The target was an HNH domain-containing protein from Gammaproteobacteria.

Target sequence: MAPRNHPAECTLCRKKRLLEFHHLIPRKIHRRTFYRRNFTRKELNIGIWICRFCHKGLHKIYSEMELAKNFHDLERLRKDSKIQRHVTWVKKQKTAEV

Starting nanobody, numbered sequentially along the chain: QVQLVESGGGLVQAGGSLKVSCAASGRYFGGYYLAWFRQAPGKEREFVSGIDFSGITSYADSVKGRFTISRDNTKNTVSLQMDSLKPEDTAVYYCAAVRGIYSSGRDESSLDYWGQGTQVTVSS

This is the structural model for those sequences.
């Protein structure tokens, strides 16, 4: 498979760091009957590139089902006060160069 | 054949309540964004409320706090509970749908399926 191209900056904190791919509907949820039945593989694999600090924060603040149900949309991630408080803390952490 | 059929419209006095419902047939709409629009005489059709596949709701500012959208995927329906009705809520109410996880259907051009509408009339 061709390697994925991704941005240099985290989609949430905007810092230049090593990035991970976050599925907006987390992969664990993809196998649930409702999701398999109602969405294509392409739709389920939509995601964003975020740093490890932001990615760990999402999964610490919200369960995978909560992320799938409430935060499958990037705008909702950006507007959530709990996520944004974490993102503010992440912006203050030491940056590993990319 | 995909159909959306609204019901529950009627005449109600100001301050009253009414529930409109939309039954879908010919396709399961569980993965769809569902919405209500309305059109008063001589005006453009406007967004009222929407609900996405996961139950996230949105409302036009003019109805927020008074209207409640809900969906029942078992019955393939979407409903709009309208409380504290005002004469300016008088309109034909349409249900509409579009497929997709990330669809936002506040603009009528983004909706693929439409019902024929149900009249709601609020007298003073």
């Amino acid at each position: 498979m061709a390697p994925r191209n991704h941005p240099a900056e985290c989609t949430l904190c905007r810092k230049k760091r090593l990035l991970e791919f976050h599925h907006l509907i987390p992969r664990k949820i993809h196998r649930r009957t409702f999701y398999r039945r109602n969405f294509t593989r392409k739709e389920l694999n939509i995601g964003i590139w975020i740093c490890r600090f932001c990615h760990k924060g999402l999964h610490k603040i919200y369960s995978e089902m909560e992320l799938a149900k409430n935060f499958h949309d990037l705008e909702r991630l950006r507007k959530d006060s709990k996520i944004q408080r974490h993102v503010t803390w992440v912006k203050k952490q030491k940056t590993a160069e990319v | 054949q995909v159909q959306l059929v609204e019901s529950g419209g009627g005449l109600v006095q100001a301050g009253g309540s009414l529930k409109v419902s939309c039954a879908a047939s010919g396709r399961y709409f569980g993965g769809y964004y569902l919405a209500w629009f309305r059109q008063a005489p001589g005006k453009e059709r406007e967004f009222v409320s929407g609900i996405d596949f996961s139950g996230i709701t949105s409302y036009a500012d003019s109805v927020k706090g008074r209207f409640t959208i809900s969906r029942d995927n078992t019955k393939n329906t979407v409903s709009l509970q309208m409380d504290s009705l005002k004469p300016e809520d008088t309109a034909v109410y349409y249900c509409a749908a579009v497929r997709g996880i990330y669809s936002s259907g506040r603009d009528e051009s983004s909706l693929d399926y439409w019902g024929q509408g149900t009249q709601v009339t609020v007298s003073s």

The structures and binding effects described here are model predictions, and experiments might show something different.

## Trial 1: Asp107

With tyrosine in place of Asp107, in CDR3, the nanobody underperformed the starting design in silico. Neither side chain made steady contact with the target, so the contacts did not explain the loss. The aspartate stayed.

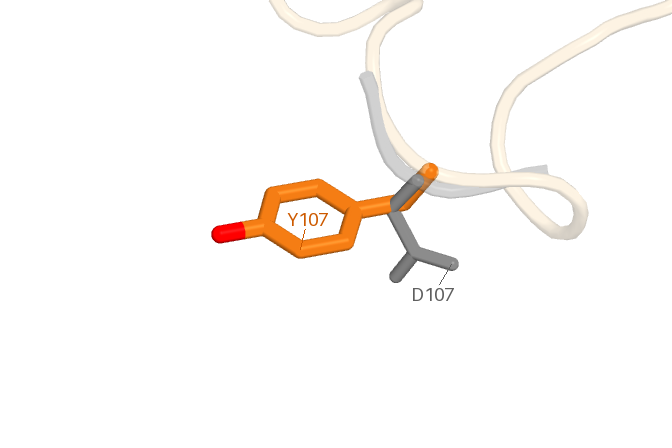
Tyrosine in place of Asp107, with the old binder laid onto the new pose, the old side chain gray and the new one orange; target residues, blue in these close-ups, are too distant to appear. The close-ups each come from a single predicted structure, whose polar contacts are dashed; a bond that most other predictions lack is treated as absent in the text.

## Trial 2: Phe53

Tyrosine in place of Phe53, in CDR2, underperformed the starting design in silico. The phenylalanine had nestled among the target's Phe34, Tyr35, Phe39 and His72, whereas the variant could not be placed on the target with confidence. Tyrosine adds only a hydroxyl, and this aromatic cluster may have offered it neither room nor a hydrogen-bonding partner.

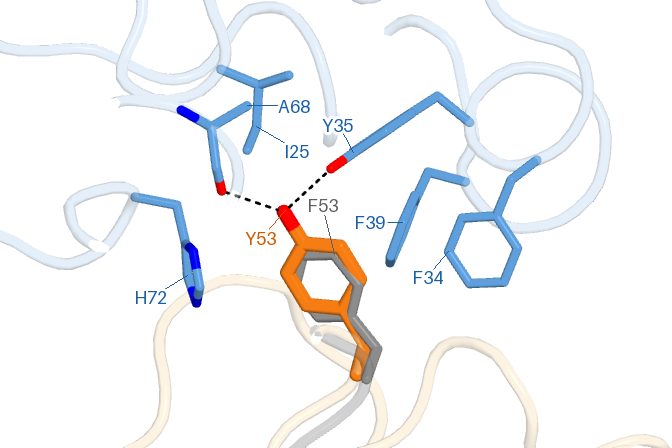
Tyrosine in place of Phe53, with the target's Ile25, Phe34, Tyr35, Phe39, Ala68 and His72.

## Trial 3: Gly55

A variant with aspartate in place of Gly55, also in CDR2, performed about as well as the starting design in silico. Neither residue engaged the target consistently, so the new charge apparently had little to gain or disturb. The change was not kept.

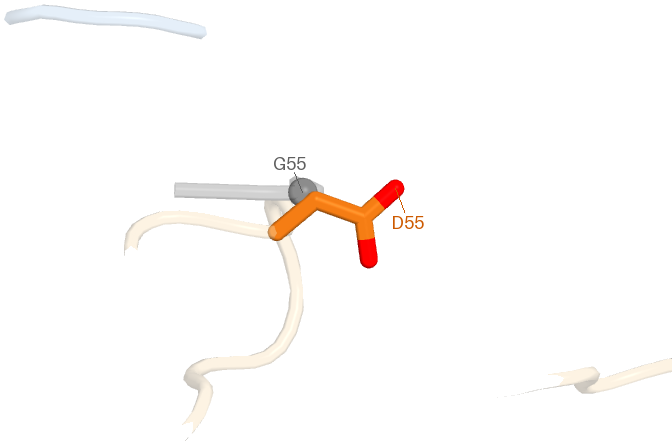
Aspartate in place of Gly55, with no target residue near enough to be drawn.

## Trial 4: Arg99

Asparagine in place of Arg99, in CDR3, underperformed the starting design by a wide margin in silico. The arginine had formed a salt bridge with the target's Glu43 and a hydrogen bond to the backbone of its Asn38. With asparagine, the predicted pose became unreliable. A short, neutral amide probably could not stand in for a long, charged side chain that tied those two sites together.

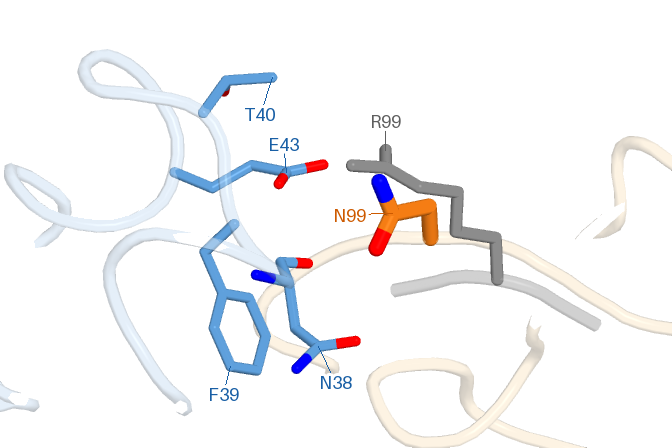
Asparagine in place of Arg99, with the target's Asn38, Phe39, Thr40 and Glu43.

## Trial 5: Gly31

In CDR1, asparagine in place of Gly31 underperformed the starting design in silico. The glycine had only grazed the target's Phe34, Asn38 and Phe39, yet replacing it left the docking uncertain. The loop may have passed too close to the target for a side chain, or needed a backbone shape that favors glycine.

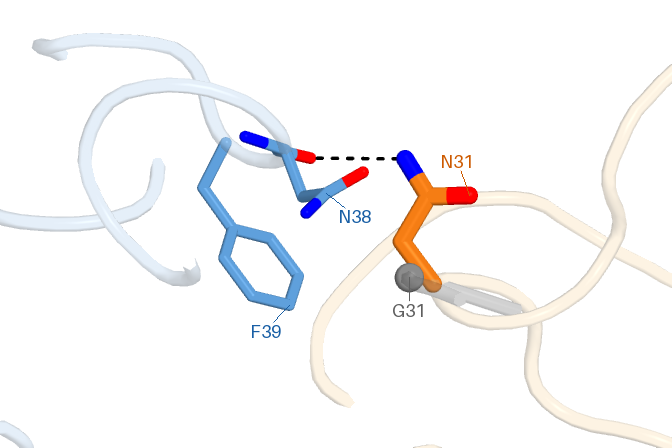
Asparagine in place of Gly31, beside the target's Asn38 and Phe39.

## Trial 6: Ile101

With proline in place of Ile101, in CDR3, the nanobody outperformed the starting design in silico. The isoleucine had rested against the target's Ile25, Phe39, Glu43 and His72, and proline retained the hydrophobic contacts with Ile25 and Phe39. Hydrogen bonds appeared elsewhere, from the backbone of the binder's Gly30 to the target's Asn38, and from the binder's Tyr102 to the backbone of the target's Glu43.

Proline restricts the backbone, so it may have set the loop in a shape that seated its neighbors better. This variant became the best design so far.

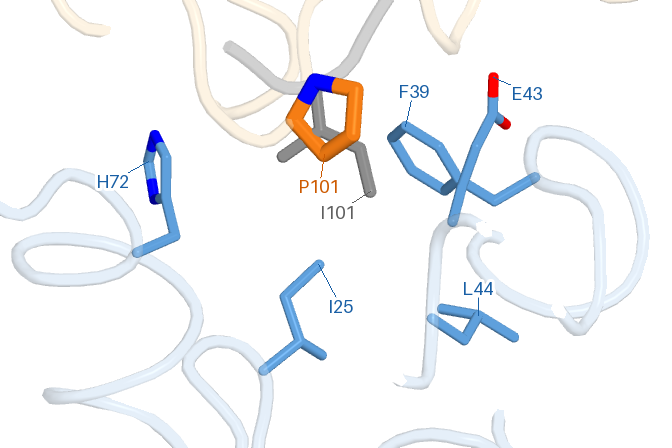
Proline in place of Ile101, with the target's Ile25, Phe39, Glu43, Leu44 and His72.

## Trial 7: Arg99

Glutamate in place of Arg99 heavily underperformed the best design so far in silico. Where arginine had linked the target's Glu43 and Asn38 backbone, the variant found no dependable binding position. The change reversed the charge facing Glu43, plausibly turning attraction into repulsion, although the neutral asparagine had already suggested that simply losing arginine was costly.

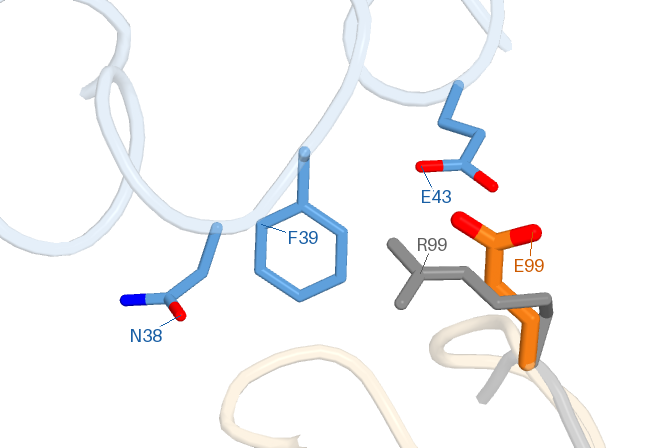
Glutamate in place of Arg99, laid onto the earlier design's pose, with the target's Asn38, Phe39 and Glu43.

## Trial 8: Gly30

The variant carrying isoleucine in place of Gly30, in CDR1, underperformed the best design so far in silico. Isoleucine leaned against the target's Phe34 and Asn38, but the glycine's backbone hydrogen bond to Asn38 was gone, as was the contact between the binder's Tyr28 and that same residue. The branched side chain seems to have disturbed the way the loop lay on the target.

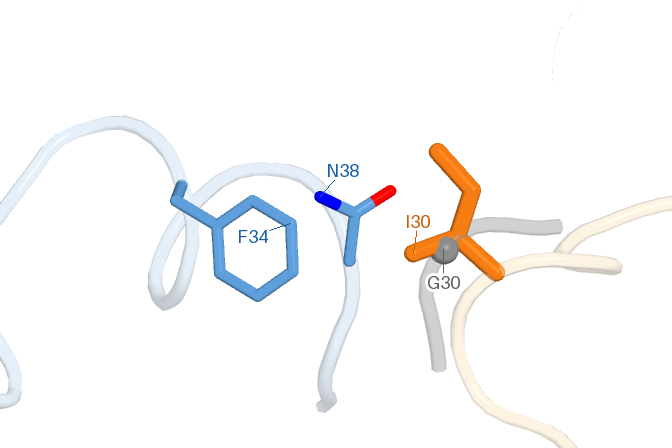
Isoleucine in place of Gly30, next to the target's Phe34 and Asn38.

## Trial 9: Tyr28

Aspartate in place of Tyr28, in CDR1, came out roughly level with the best design so far in silico. The tyrosine had lain against the target's Asn38, while aspartate only brushed Arg37 and Asn38 and formed no salt bridge with the arginine. The ring's contact therefore seemed dispensable, but with nothing gained, the tyrosine stayed.

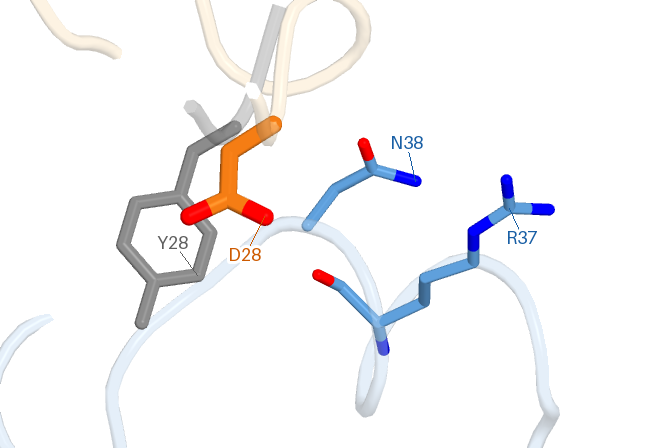
Aspartate in place of Tyr28, near the target's Arg37 and Asn38.

## Trial 10: Arg99

With methionine in place of Arg99, the nanobody greatly underperformed the best design so far in silico, and its placement on the target was again uncertain. Methionine is long and flexible, but it can supply neither the salt bridge to the target's Glu43 nor the hydrogen bond to the Asn38 backbone. Taken with asparagine and glutamate, it suggested that the position depended on arginine's positively charged, hydrogen-donating tip, and that length alone was not enough.

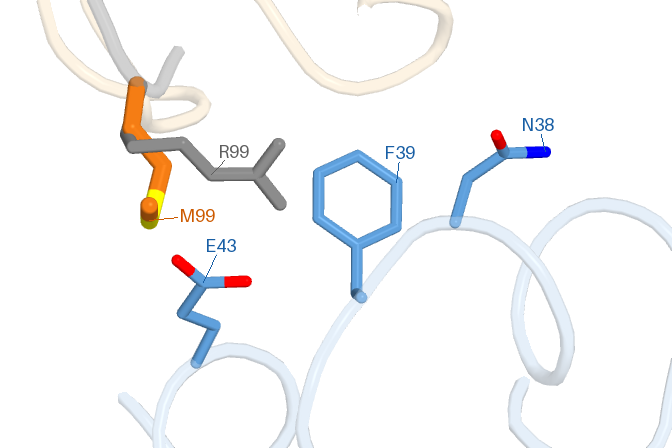
Methionine in place of Arg99, laid onto the earlier design's pose, with the target's Asn38, Phe39 and Glu43.

## Trial 11: Gly30

Histidine in place of Gly30 underperformed the best design so far in silico, and by a large margin. It pressed against the target's Phe34 and Asn38 and made its own hydrogen bond to Asn38, replacing the one from the glycine backbone. Those contacts did not account for the drop. Since both a polar ring and a hydrophobic branch had lost ground here, glycine's small size or backbone freedom was probably what mattered.

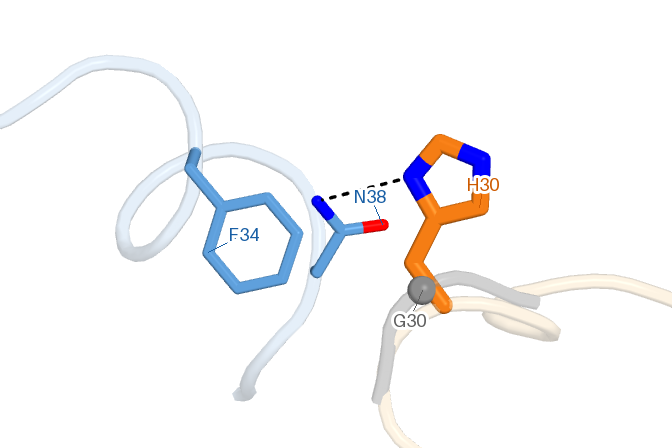
Histidine in place of Gly30, with the target's Phe34 and Asn38.

## Trial 12: Tyr102

Glycine in place of Tyr102, in CDR3, outperformed the best design so far by a wide margin in silico. The tyrosine had looked well engaged, touching the target's Leu24, Ile25, Ile46 and His72 and hydrogen bonding to the backbone of Glu43. Glycine gave all this up for a backbone-to-backbone hydrogen bond with His72. CDR2 gained too: the binder's Asp52 came against the target's His72 and formed a salt bridge with Arg76, while the binder's Phe53 reached the target's Ile25.

My reading is that the bulky ring had held the nanobody slightly off the surface, and removing it let both loops settle. A side chain with many contacts can still be in the way. This variant, carrying Pro101 and Gly102, became the best design so far.

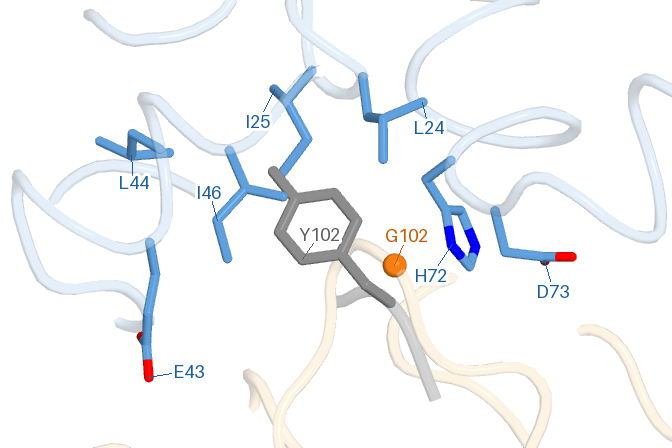
Glycine in place of Tyr102, with the target's Leu24, Ile25, Glu43, Leu44, Ile46, His72 and Asp73.

## Trial 13: Ser54

In CDR2, glycine in place of Ser54 underperformed the best design so far in silico. The serine had sat against the target's Lys69 and hydrogen bonded to its backbone, whereas glycine scarcely reached it. The binder's Ser104 also lost contact with the target's Glu75. Here the side chain removed was a small one with a ready partner, and losing that hydrogen bond was the likeliest cost.

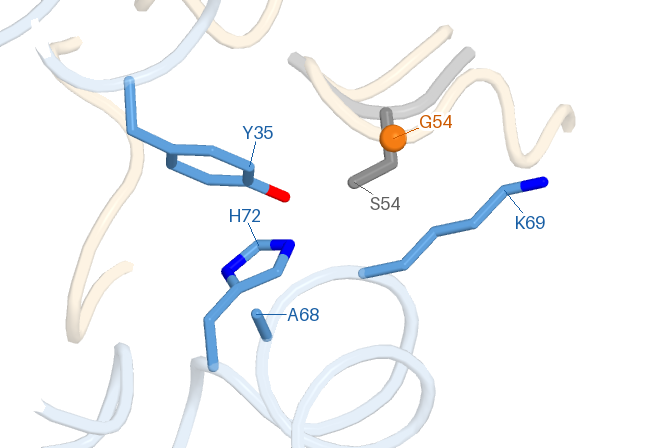
Glycine in place of Ser54, with the target's Tyr35, Ala68, Lys69 and His72.

## Trial 14: Ser103

Alanine in place of Ser103, in CDR3, roughly matched the best design so far in silico. Both residues only skimmed the target's Asp73, so the hydroxyl apparently contributed little. The contact between the binder's Ser104 and the target's Glu75 disappeared here as well, without evident penalty, which suggested that it was a minor one. The serine was retained.

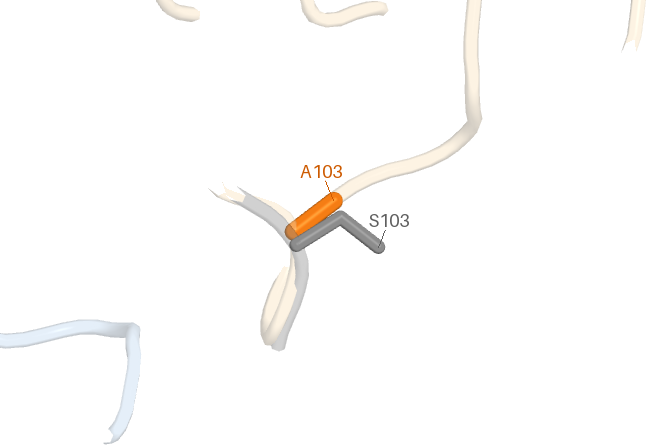
Alanine in place of Ser103, with no target residue close enough to be shown.

## Trial 15: Pro101

With arginine in place of Pro101, the nanobody severely underperformed the best design so far in silico. In the Gly102 design, proline had fitted against the target's Ile25, Phe39, Glu43 and Ile46. Arginine instead stretched along Leu24, Ile25, His72 and Asp73, hydrogen bonding to the backbones of Glu43 and His72.

Its neighbors lost contacts: the binder's Asp52, Phe53 and Arg99 no longer lay snugly against the target's His72, Ile25 and Glu43, respectively. A long, charged side chain probably suited this largely hydrophobic patch poorly, and its new hydrogen bonds did not repay the disruption.

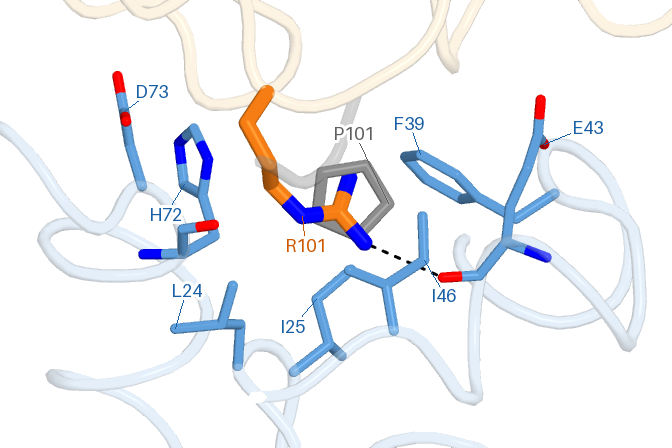
Arginine in place of Pro101, with the target's Leu24, Ile25, Phe39, Glu43, Ile46, His72 and Asp73.

## Trial 16: Ile56

Aspartate in place of Ile56, in CDR2, underperformed the best design so far in silico. It traded the isoleucine's close contact with the target's Asn70 and Arg76 for a salt bridge with Arg76. The binder's Phe53 also slipped away from the target's Ile25, and its Ser104 from Glu75. Arg76 had already been paired with the binder's Asp52, so a second acid may have added too little to make up for the lost packing.

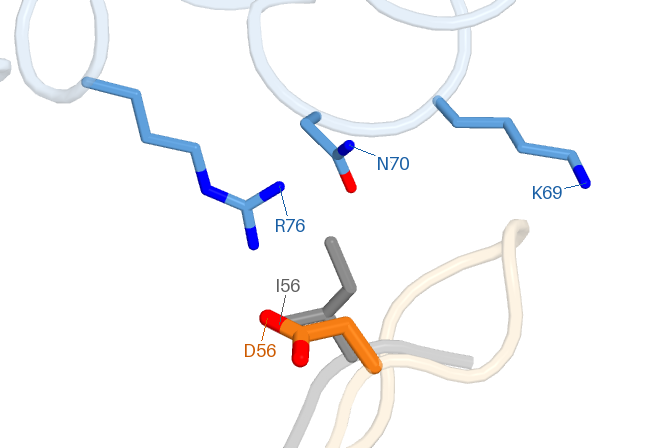
Aspartate in place of Ile56, with the target's Lys69, Asn70 and Arg76.

## Trial 17: Pro101

Isoleucine in place of Pro101 outperformed the best design so far in silico. It kept the proline's contacts with the target's Ile25, Phe39, Glu43 and Ile46 and extended to Leu24 and Leu44, although the binder's Phe53 lost touch with Ile25.

This change, which was kept, restored the original residue. Proline had done better beside Tyr102, but isoleucine did better beside Gly102, now reaching the target's Leu24 and Ile46, which the tyrosine had once covered. Removing the ring had probably freed room for it, so the preference at one position depended on its neighbor.

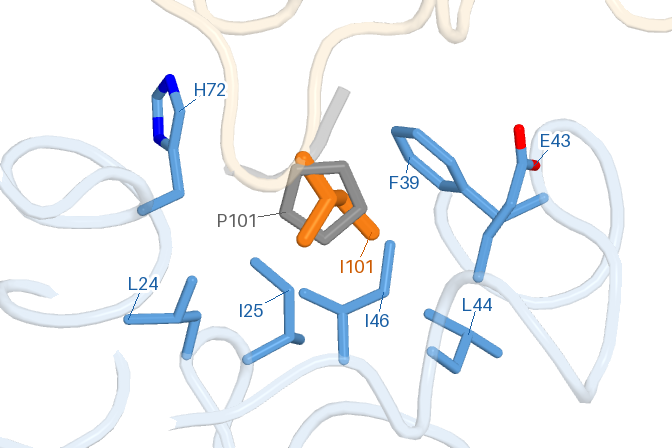
Isoleucine in place of Pro101, with the target's Leu24, Ile25, Phe39, Glu43, Leu44, Ile46 and His72.

## What the target wants from a binder

The best design overall came from trial 17. It far outperformed the starting nanobody in silico, with a confidently predicted interface, yet differed from it only by glycine in place of Tyr102.

Final sequence: QVQLVESGGGLVQAGGSLKVSCAASGRYFGGYYLAWFRQAPGKEREFVSGIDFSGITSYADSVKGRFTISRDNTKNTVSLQMDSLKPEDTAVYYCAAVRGIGSSGRDESSLDYWGQGTQVTVSS

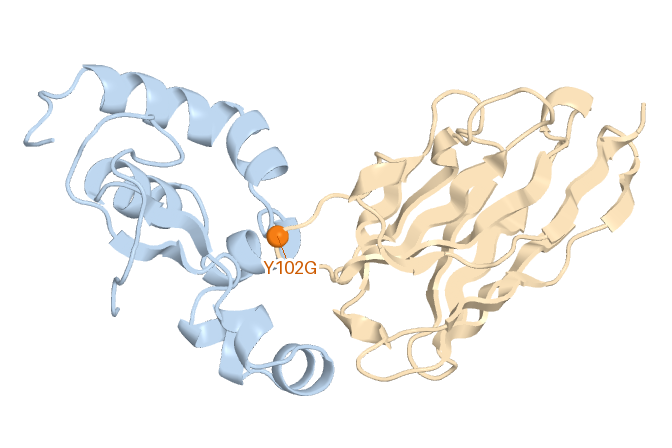
The whole final complex, with the target pale blue, the binder pale orange and the changed position, Gly102, as orange spheres.

In CDR3, the predictions favored arginine at 99, tying together the target's Glu43 and Asn38 backbone. They favored a hydrophobic side chain at 101 for the patch formed by the target's Leu24, Ile25, Phe39, Leu44 and Ile46, with isoleucine best once position 102 was glycine. That glycine appeared to let the binder's backbone meet that of the target's His72.

In CDR2, they favored phenylalanine at 53 in the target's aromatic cluster, serine at 54 for the backbone of the target's Lys69, and isoleucine at 56 against the target's Asn70. The binder's Asp52 paired with the target's Arg76, though it was never varied. In CDR1, glycines were preferred at 30 and 31, near the target's Asn38, while the changes tried at binder positions 28, 55 and 103 made little difference.

The predictions argued against replacing the binder's Arg99, adding a hydroxyl at 53 or side chains at 30 and 31, and putting an acid at 56, arginine at 101 or tyrosine at 102 or 107. Extra contacts at a changed residue were often a poor guide, and the largest predicted gain came from taking a side chain away.